Editing an antibody Fv against an archaeal DUF424 family protein

The target is a DUF424 family protein from Archaea, with the sequence: MSSMRCEKTGETRMNFIVCAKQGPHANILVVTDADLIGKVIEEGKLQLDLTKKFYQGEEKTKDKVKVMLSTCSHLHLTGKGAVAIGVEMELVNSDKILYVNGVPHAQVIVEN

The starting Fv, numbered sequentially along each chain, is: VH: DVQLQESGPSLVKPSQTLSLTCSVTGDSVTSDEWSWIRKFPGNRLEYMGYVDESGSTEYNPSLKSRISITRDTSKNQYYLDLNSVTTEDTATYYCANLSNGYWGQGTLVTVSA VL: DIVLTQSPATLSVTPGNSVSLSCRASQSVNKLLHWYQQKSHESPRLLIKYAKKLESGIPSRFSGSGSGTDFTLSINSVETEDFGMYFCQQSFSDNGTFGGGTKLEIK

Modelled complex:
Amino acid sequence: MSSMRCEKTGETRMNFIVCAKQGPHANILVVTDADLIGKVIEEGKLQLDLTKKFYQGEEKTKDKVKVMLSTCSHLHLTGKGAVAIGVEMELVNSDKILYVNGVPHAQVIVEN
Amino acid sequence: DVQLQESGPSLVKPSQTLSLTCSVTGDSVTSDEWSWIRKFPGNRLEYMGYVDESGSTEYNPSLKSRISITRDTSKNQYYLDLNSVTTEDTATYYCANLSNGYWGQGTLVTVSA
Amino acid sequence: DIVLTQSPATLSVTPGNSVSLSCRASQSVNKLLHWYQQKSHESPRLLIKYAKKLESGIPSRFSGSGSGTDFTLSINSVETEDFGMYFCQQSFSDNGTFGGGTKLEIK
């Protein structure tokens, strides 16, 4: 295990769940609105299954997330809050946001 | 709109504790990081510390032995306590949300015998 | 601590001319570098976030550039309302330090 350990909280918060994963080609930072963890979001053929271990992680505040996003090249952002941070920091093009039942999701490779 | 307002005494004696209140309207003190910053005579800004969404704090290491930042979520306020002040603590004190650029108007606190 | 060194300390300019203000960080802050303006008897005003993102309501004559350790605030065609202090601030560390400031004054 070469990445940060991931934990899940059971409480609704204004915070985010963050997991850093080491992929075969780049490190991946997974950031999800904390209140979405454990949900399955569906619209037609589209699904965000936030019960999966992929989304489990450590709770972080918004400003801690900003620091982590500034250091990572591959992002998975899920939720209004997480995607909004990516847009604010100009890491996410709003044209590339996928919406599933009103829940935004973005996968981004950040150029250095 | 989010507004921040500092309140507290304008004159404090050396060796006493400087205590200030920041009243926040238009947002919750639990929604973001909330900071204290001070400006010395001569226009130097010093970051003092913050309280975050979870109530955790981080302080400027130069102040850590004598600073405390706390909050009262029921009043939507957060506080600065600076112990054992000297005349070198004379400054204008601001409360701020730095992520959105919201600042109070500032309050001048003079430390004098 | 991350030290932000601003230069010059004072910059005298005739309105209509353009200026650049420097901020250097003692270690990389990536793009987490922000610019503030403070006029006499006012609170600081956020101008630029994340090195180059112009905040809403800030005139387009302001721009920012840089990443890592070297950052520049540029003001194209300085107006009389622009005179005052300019500070950089980093949010990379928990101790979100400010630079020492550059005073922009009329020549």
């Amino acid at each position: 295990m070469s990445s940060m350990r991931c934990e899940k909280t059971g409480e609704t918060r204004m915070n985010f769940i963050v997991c850093a994963k080491q992929g075969p080609h780049a490190n991946i930072l997974v950031v999800t609105d904390a209140d979405l963890i454990g949900k399955v979001i569906e619209e037609g053929k589209l699904q965000l299954d936030l019960t999966k271990k992929f989304y489990q992680g450590e709770e972080k505040t918004k400003d801690k997330v900003k620091v982590m996003l500034s250091t990572c090249s591959h992002l998975h952002l899920t939720g209004k809050g997480a995607v909004a941070i990516g847009v604010e920091m100009e890491l996410v093009n709003s044209d590339k946001i996928l919406y599933v039942n009103g829940v935004p999701h973005a996968q981004v490779i950040v150029e250095n | 709109d989010v507004q921040l307002q500092e309140s507290g005494p304008s004159l404090v004696k050396p060796s006493q504790t400087l205590s200030l209140t920041c009243s926040v309207t238009g947002d919750s003190v639990t929604s973001d990081e909330w900071s204290w910053i001070r400006k010395f005579p001569g226009n130097r800004l010093e970051y003092m510390g913050y309280v975050d969404e979870s109530g955790s704090t981080e302080y400027n290491p130069s102040l850590k032995s004598r600073i405390s930042i706390t909050r009262d979520t029921s009043k939507n306020q957060y506080y600065l306590d600076l112990n054992s002040v000297t005349t070198e603590d004379t400054a204008t004190y601001y409360c701020a949300n730095l992520s959105n650029g919201y600042w109070g108007q500032g309050t001048l606190v003079t430390v004098s015998a | 601590d991350i030290v932000l060194t601003q230069s010059p300390a004072t910059l005298s300019v005739t309105p209509g001319n353009s200026v650049s203000l420097s901020c250097r960080a003692s270690q990389s802050v990536n793009k987490l570098l922000h610019w503030y303006q403070q006029k006499s008897h006012e609170s600081p005003r956020l101008l630029i976030k994340y090195a180059k993102k112009l905040e809403s309501g800030i005139p387009s004559r302001f721009s920012g550039s840089g990443s890592g350790t070297d950052f520049t605030l540029s003001i194209n065609s300085v107006e009389t309302e622009d005179f005052g202090m300019y500070f950089c601030q980093q949010s990379f560390s928990d101790n979100g330090t400010f630079g020492g400031g550059t005073k922009l004054e009329i020549k």

All structures here are computed, and every gain or loss in binding is a prediction rather than a measurement.

The first trial combines heavy E53L with light S91R and gives a predicted loss. Heavy E53 lies against target T61 and hydrogen-bonds to the backbone of target K62; leucine, whose side chain cannot make that bond, rests against target E59 instead. Light position 91 exchanges a faint contact with target V67 for a salt bridge to target D63. The Fv docks differently, and the new charge pair apparently does not compensate.

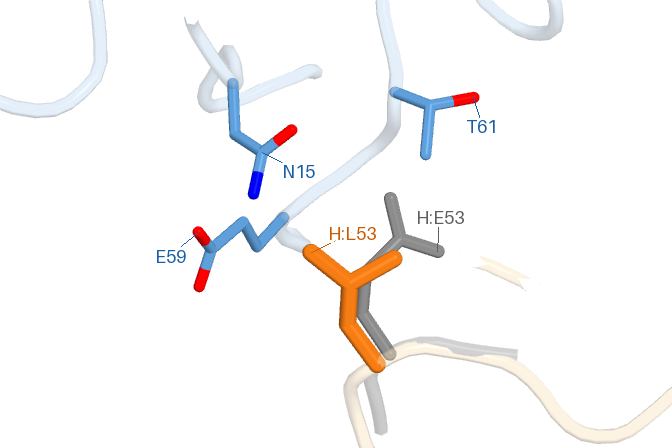
Heavy E53L near target N15, E59 and T61, with the old binder laid onto the new pose, the old side chain gray, the new one orange and target residues blue. Each close-up shows one of several predicted models, with close polar atoms joined by dashes; the description keeps to bonds found in a majority of the models.

Trial 2 returns to the starting design with heavy D32M and light S91N, and the predicted loss is large. Heavy D32 forms a salt bridge with target K62, which neutral methionine cannot retain, whereas light S91 only grazes target V67. The variant cannot be placed reliably, so the missing charge is a plausible cause but remains an inference.

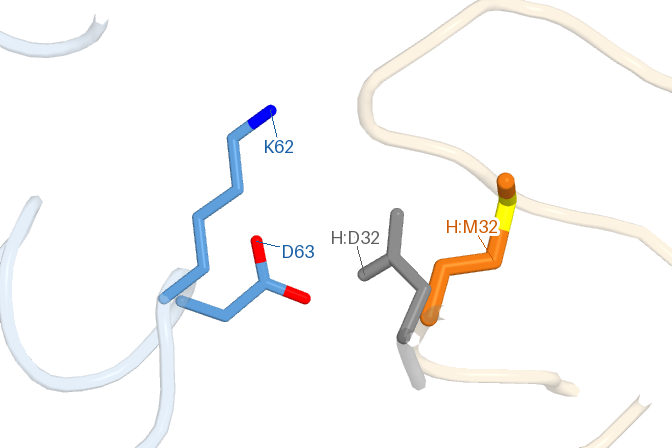
Heavy D32M with target K62 and D63.

Heavy E33D and light Y50R, in trial 3, bring a large predicted loss. Heavy E33 rests against the similarly charged target D63, and aspartate shortens it without removing the charge. Light Y50 hydrogen-bonds to target K66 and E88 and lies against E88 and M89. Arginine would remove the ring and put a positive charge near that lysine, although no dependable pose emerges to confirm this.

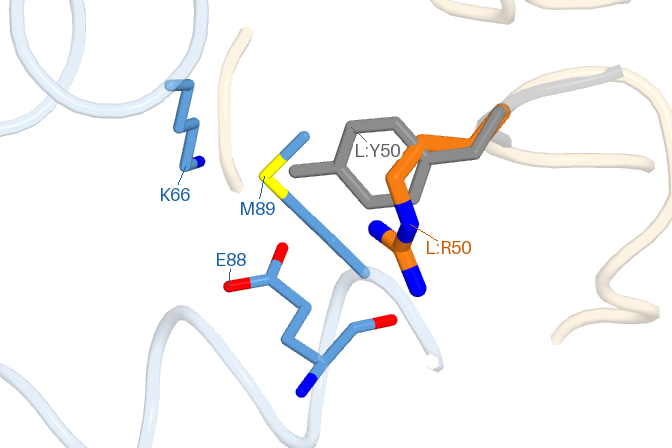
Light Y50R near target K66, E88 and M89, with the variant laid onto the earlier design's pose.

Trial 4 pairs heavy E33Q with light N30R, for a large predicted loss. Glutamine removes the charge beside target D63, while the long, positive arginine replaces an asparagine that touches and hydrogen-bonds to target S70. The modelled complex is too uncertain to show what either new side chain does, and the old contacts do not settle the cause.

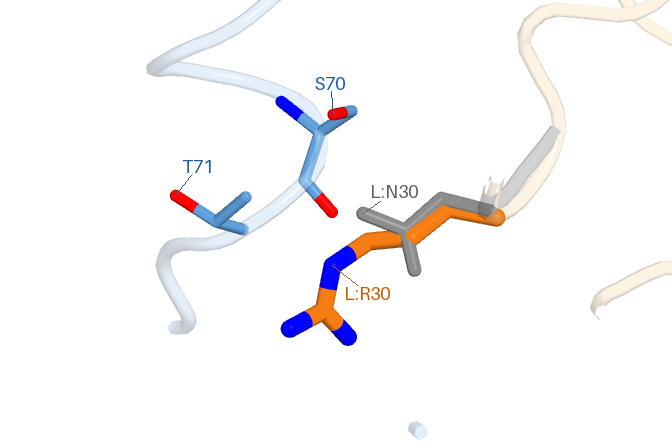
Light N30R near target S70 and T71, with the variant laid onto the earlier design's pose.

With heavy Y50V and light N30F, trial 5 produces a large predicted loss. Heavy Y50 hydrogen-bonds to target K64, and light N30 to target S70. Neither valine nor phenylalanine has a polar group to continue these bonds. Their removal may contribute, but the variant's placement is unreliable.

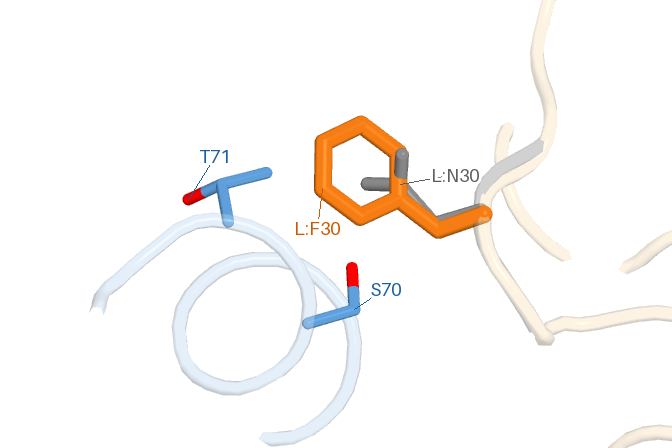
Light N30F near target S70 and T71, with the variant laid onto the earlier design's pose.

Light L32T and light F92P make up trial 6, and the result is a large predicted loss. Both original side chains cover target V67, and light L32 also meets target S70. Threonine is smaller and more polar than leucine, while proline removes the aromatic ring and constrains the loop. No credible pose is found, possibly because this hydrophobic patch on the target helix loses its cover.

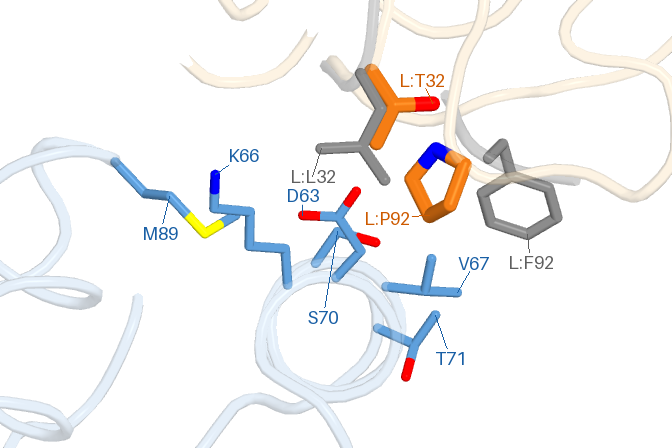
Light F92P and L32T near target D63, K66, V67, S70, T71 and M89, with the variant laid onto the earlier design's pose.

In trial 7, heavy E33D and light F92R lead to a large predicted loss. The shorter acid would still carry a negative charge near target D63, and arginine would offer a charged group to the nonpolar target V67 in place of a ring. Either could be unfavorable, and the new contacts cannot be established.

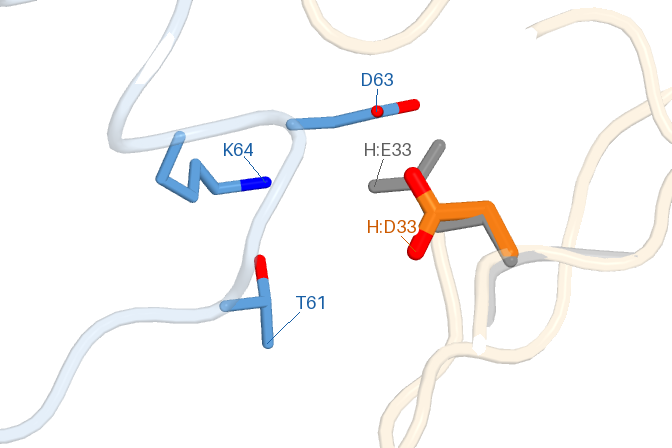
Heavy E33D near target T61, D63 and K64, with the variant laid onto the earlier design's pose.

Trial 8 introduces heavy S31D and light N30K, yielding a large predicted loss. Heavy S31 just brushes target K62, so an acid there might seem complementary, while lysine at light position 30 replaces the hydrogen-bonding partner of target S70. The docking is unresolved, and the original contacts leave the size of the loss unexplained.

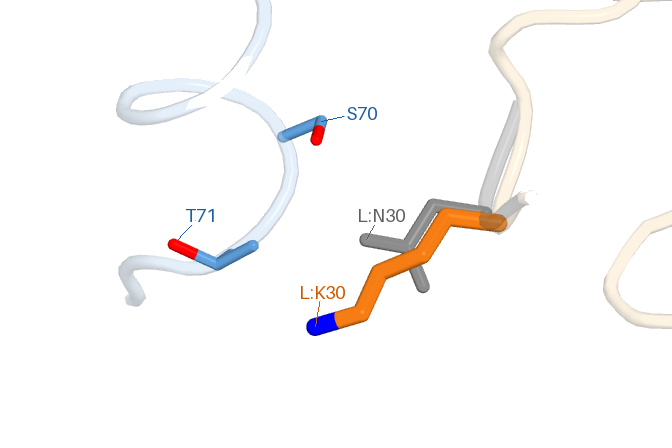
Light N30K near target S70 and T71, with the variant laid onto the earlier design's pose.

Heavy S31R together with heavy E53P gives a predicted loss in trial 9. Neither new residue holds a lasting contact with the target. The faint touch of heavy S31 on target K62 disappears, as do the contacts of heavy E53 with target T61 and the K62 backbone. The pose shifts and heavy Y50 loses its hydrogen bond to target K64, suggesting that the heavy chain's hold loosens beyond the edited sites.

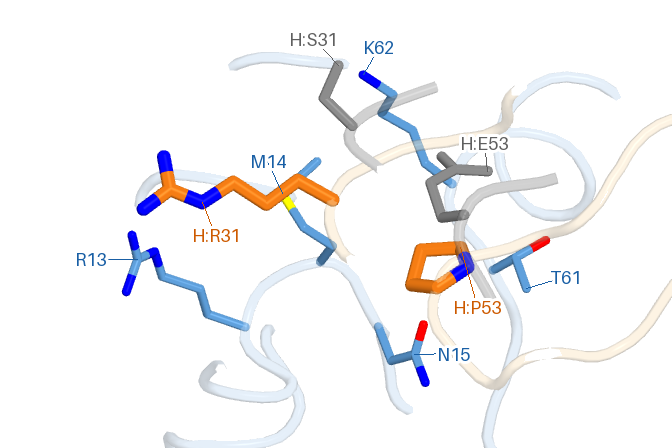
Heavy E53P and S31R with target R13, M14, N15, T61 and K62.

Trial 10 applies heavy S54L and light K31I to the starting design and gives a large predicted gain. Heavy S54, in CDR-H2, has no stable target contact, but leucine reaches target T61, whose methyl group suits a nonpolar neighbor. Light K31 skims target M89 and L91; isoleucine skims only M89 and removes a charge from that hydrophobic surface. The pose shifts, and light F92 now also meets target T71. Better nonpolar packing probably underlies the gain, though neither edit is isolated. Both are kept in the running best.

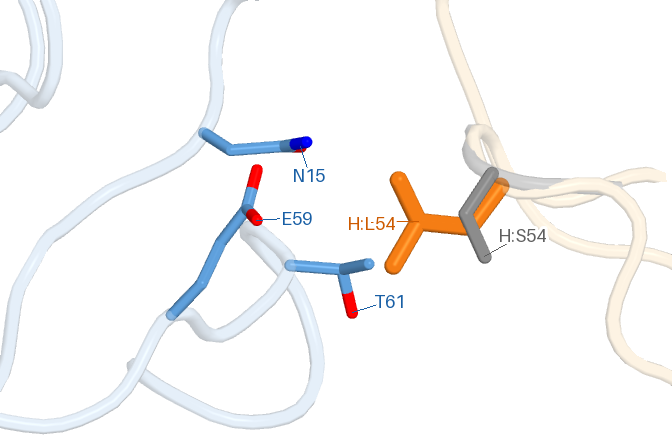
Heavy S54L with target N15, E59 and T61.

On this new background, trial 11 adds heavy D32E and light N30R, for a predicted gain. The longer acid in CDR-H1 preserves the salt bridge to target K62 and remains near target D63. Light R30 gives up the asparagine's hydrogen bonds to target S70 but stretches across both S70 and T71, and heavy S99 gains a hydrogen bond to target K66. Broader contact may outweigh the lost bonds. Light N30R also features in the loss of trial 4, so its effect appears to depend on the accompanying residues. Both edits join the running best.

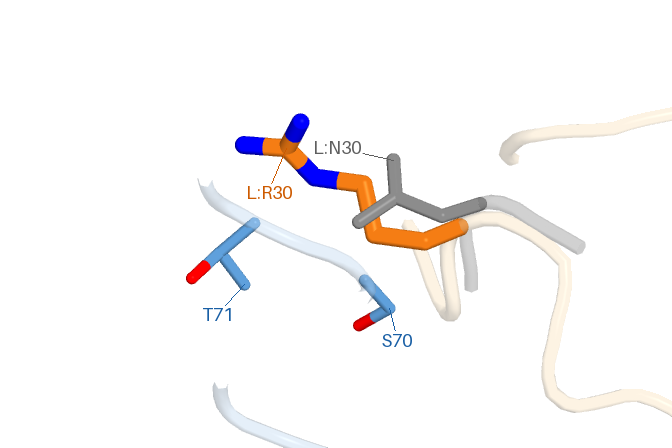
Light N30R with target S70 and T71.

Trial 12 combines heavy L54F and light L32V, at a large predicted loss. A bulky, rigid ring replaces the leucine against target T61, and a shorter side chain replaces the leucine over target V67 and S70. Both stay hydrophobic, so size and shape may matter, but there is no trustworthy pose in which to check for crowding or a gap.

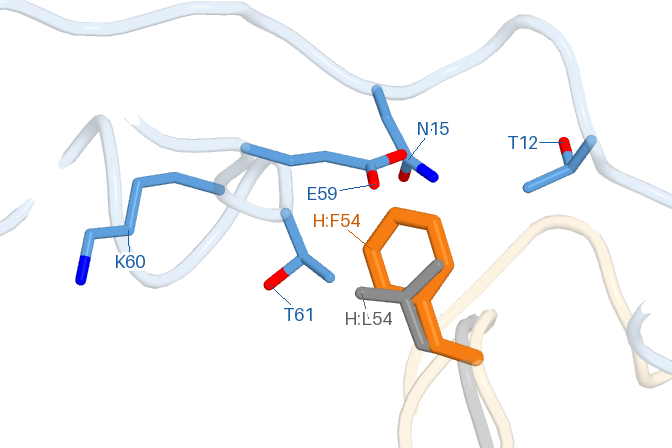
Heavy L54F near target T12, N15, E59, K60 and T61, with the variant laid onto the earlier design's pose.

A large predicted loss follows heavy D52N and heavy S99G in trial 13. Heavy D52 lightly touches target T61 and K64, and the neutral asparagine keeps only the touch on T61. Glycine removes the CDR-H3 hydroxyl, and the hydrogen bond to target K66 dwindles to a marginal contact. Light K49 is no longer close to the like-charged target K66, but any relief seems outweighed by the weaker partnering of both target lysines.

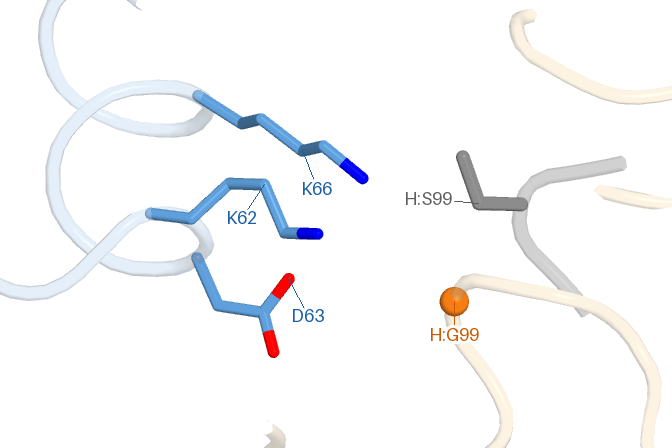
Heavy S99G with target K62, D63 and K66.

Trial 14 makes light K52R and light F92L, and the outcome is a large predicted loss. Arginine turns a slight contact with target E90 into a salt bridge. However, where light F92 sits firmly against target V67 and T71, leucine only grazes V67 and S70, and heavy S99 loses its bond to target K66. As in the first trial, a new salt bridge does not appear to make up for contacts surrendered elsewhere.

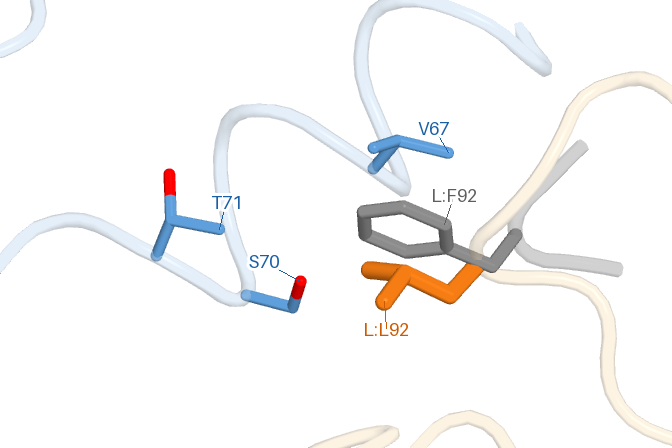
Light F92L with target V67, S70 and T71.

Heavy E33Q and heavy S56D, in trial 15, deliver a predicted gain. Glutamine is about the size of glutamate and keeps the contact with target D63 without the like charge. Heavy position 56 has no persistent target contact before or after. Reduced repulsion is the likelier explanation, although the edits are not separated, and the loss with heavy E33Q in trial 4 suggests that context matters. Both edits are carried forward.

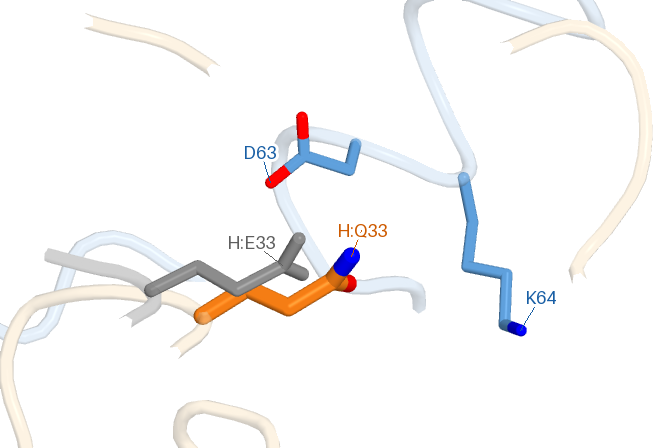
Heavy E33Q with target D63 and K64.

The best design overall carries heavy D32E, E33Q, S54L and S56D with light N30R and K31I. It shows a large predicted gain over the start, and its interface is modelled with confidence.

Its sequence is: VH: DVQLQESGPSLVKPSQTLSLTCSVTGDSVTSEQWSWIRKFPGNRLEYMGYVDELGDTEYNPSLKSRISITRDTSKNQYYLDLNSVTTEDTATYYCANLSNGYWGQGTLVTVSA VL: DIVLTQSPATLSVTPGNSVSLSCRASQSVRILLHWYQQKSHESPRLLIKYAKKLESGIPSRFSGSGSGTDFTLSINSVETEDFGMYFCQQSFSDNGTFGGGTKLEIK

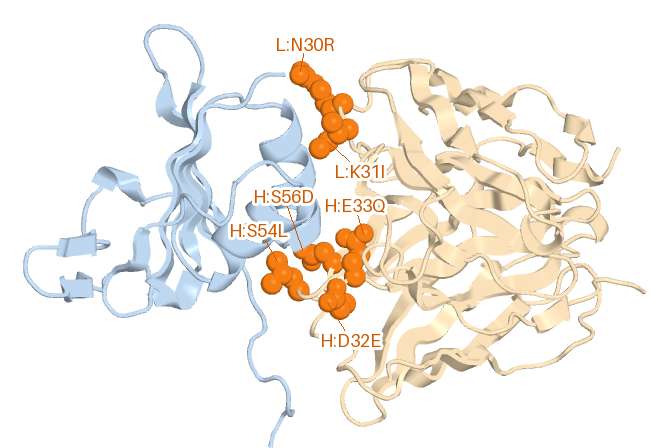
The whole final complex, with the target pale blue, the binder pale orange and side chains that differ from the start as orange spheres.

For this target, the predictions favor close packing along the helix bearing V67, S70 and T71, supplied by leucine at light 32, an aromatic ring at light 92 and, in the final context, arginine at light 30. Target T61 suits a leucine at heavy 54 alongside heavy D52 and E53. The target's lysines favor acidic or hydroxyl-bearing partners: heavy E32 for K62, heavy Y50 and light D94 for K64, and heavy S99 and light Y50 for K66. Light Y50, K49 and K53 engage the target's stretch from E88 to E90, while target D63 appears to suit a neutral glutamine at heavy 33.

The predictions argue against shrinking light L32, replacing light F92, heavy E53 or either Y50, stripping the lysines of their partners, or trading established contacts for a new salt bridge. Because every trial changes a pair of residues, these preferences are inferred from combinations and may shift with the surrounding sequence.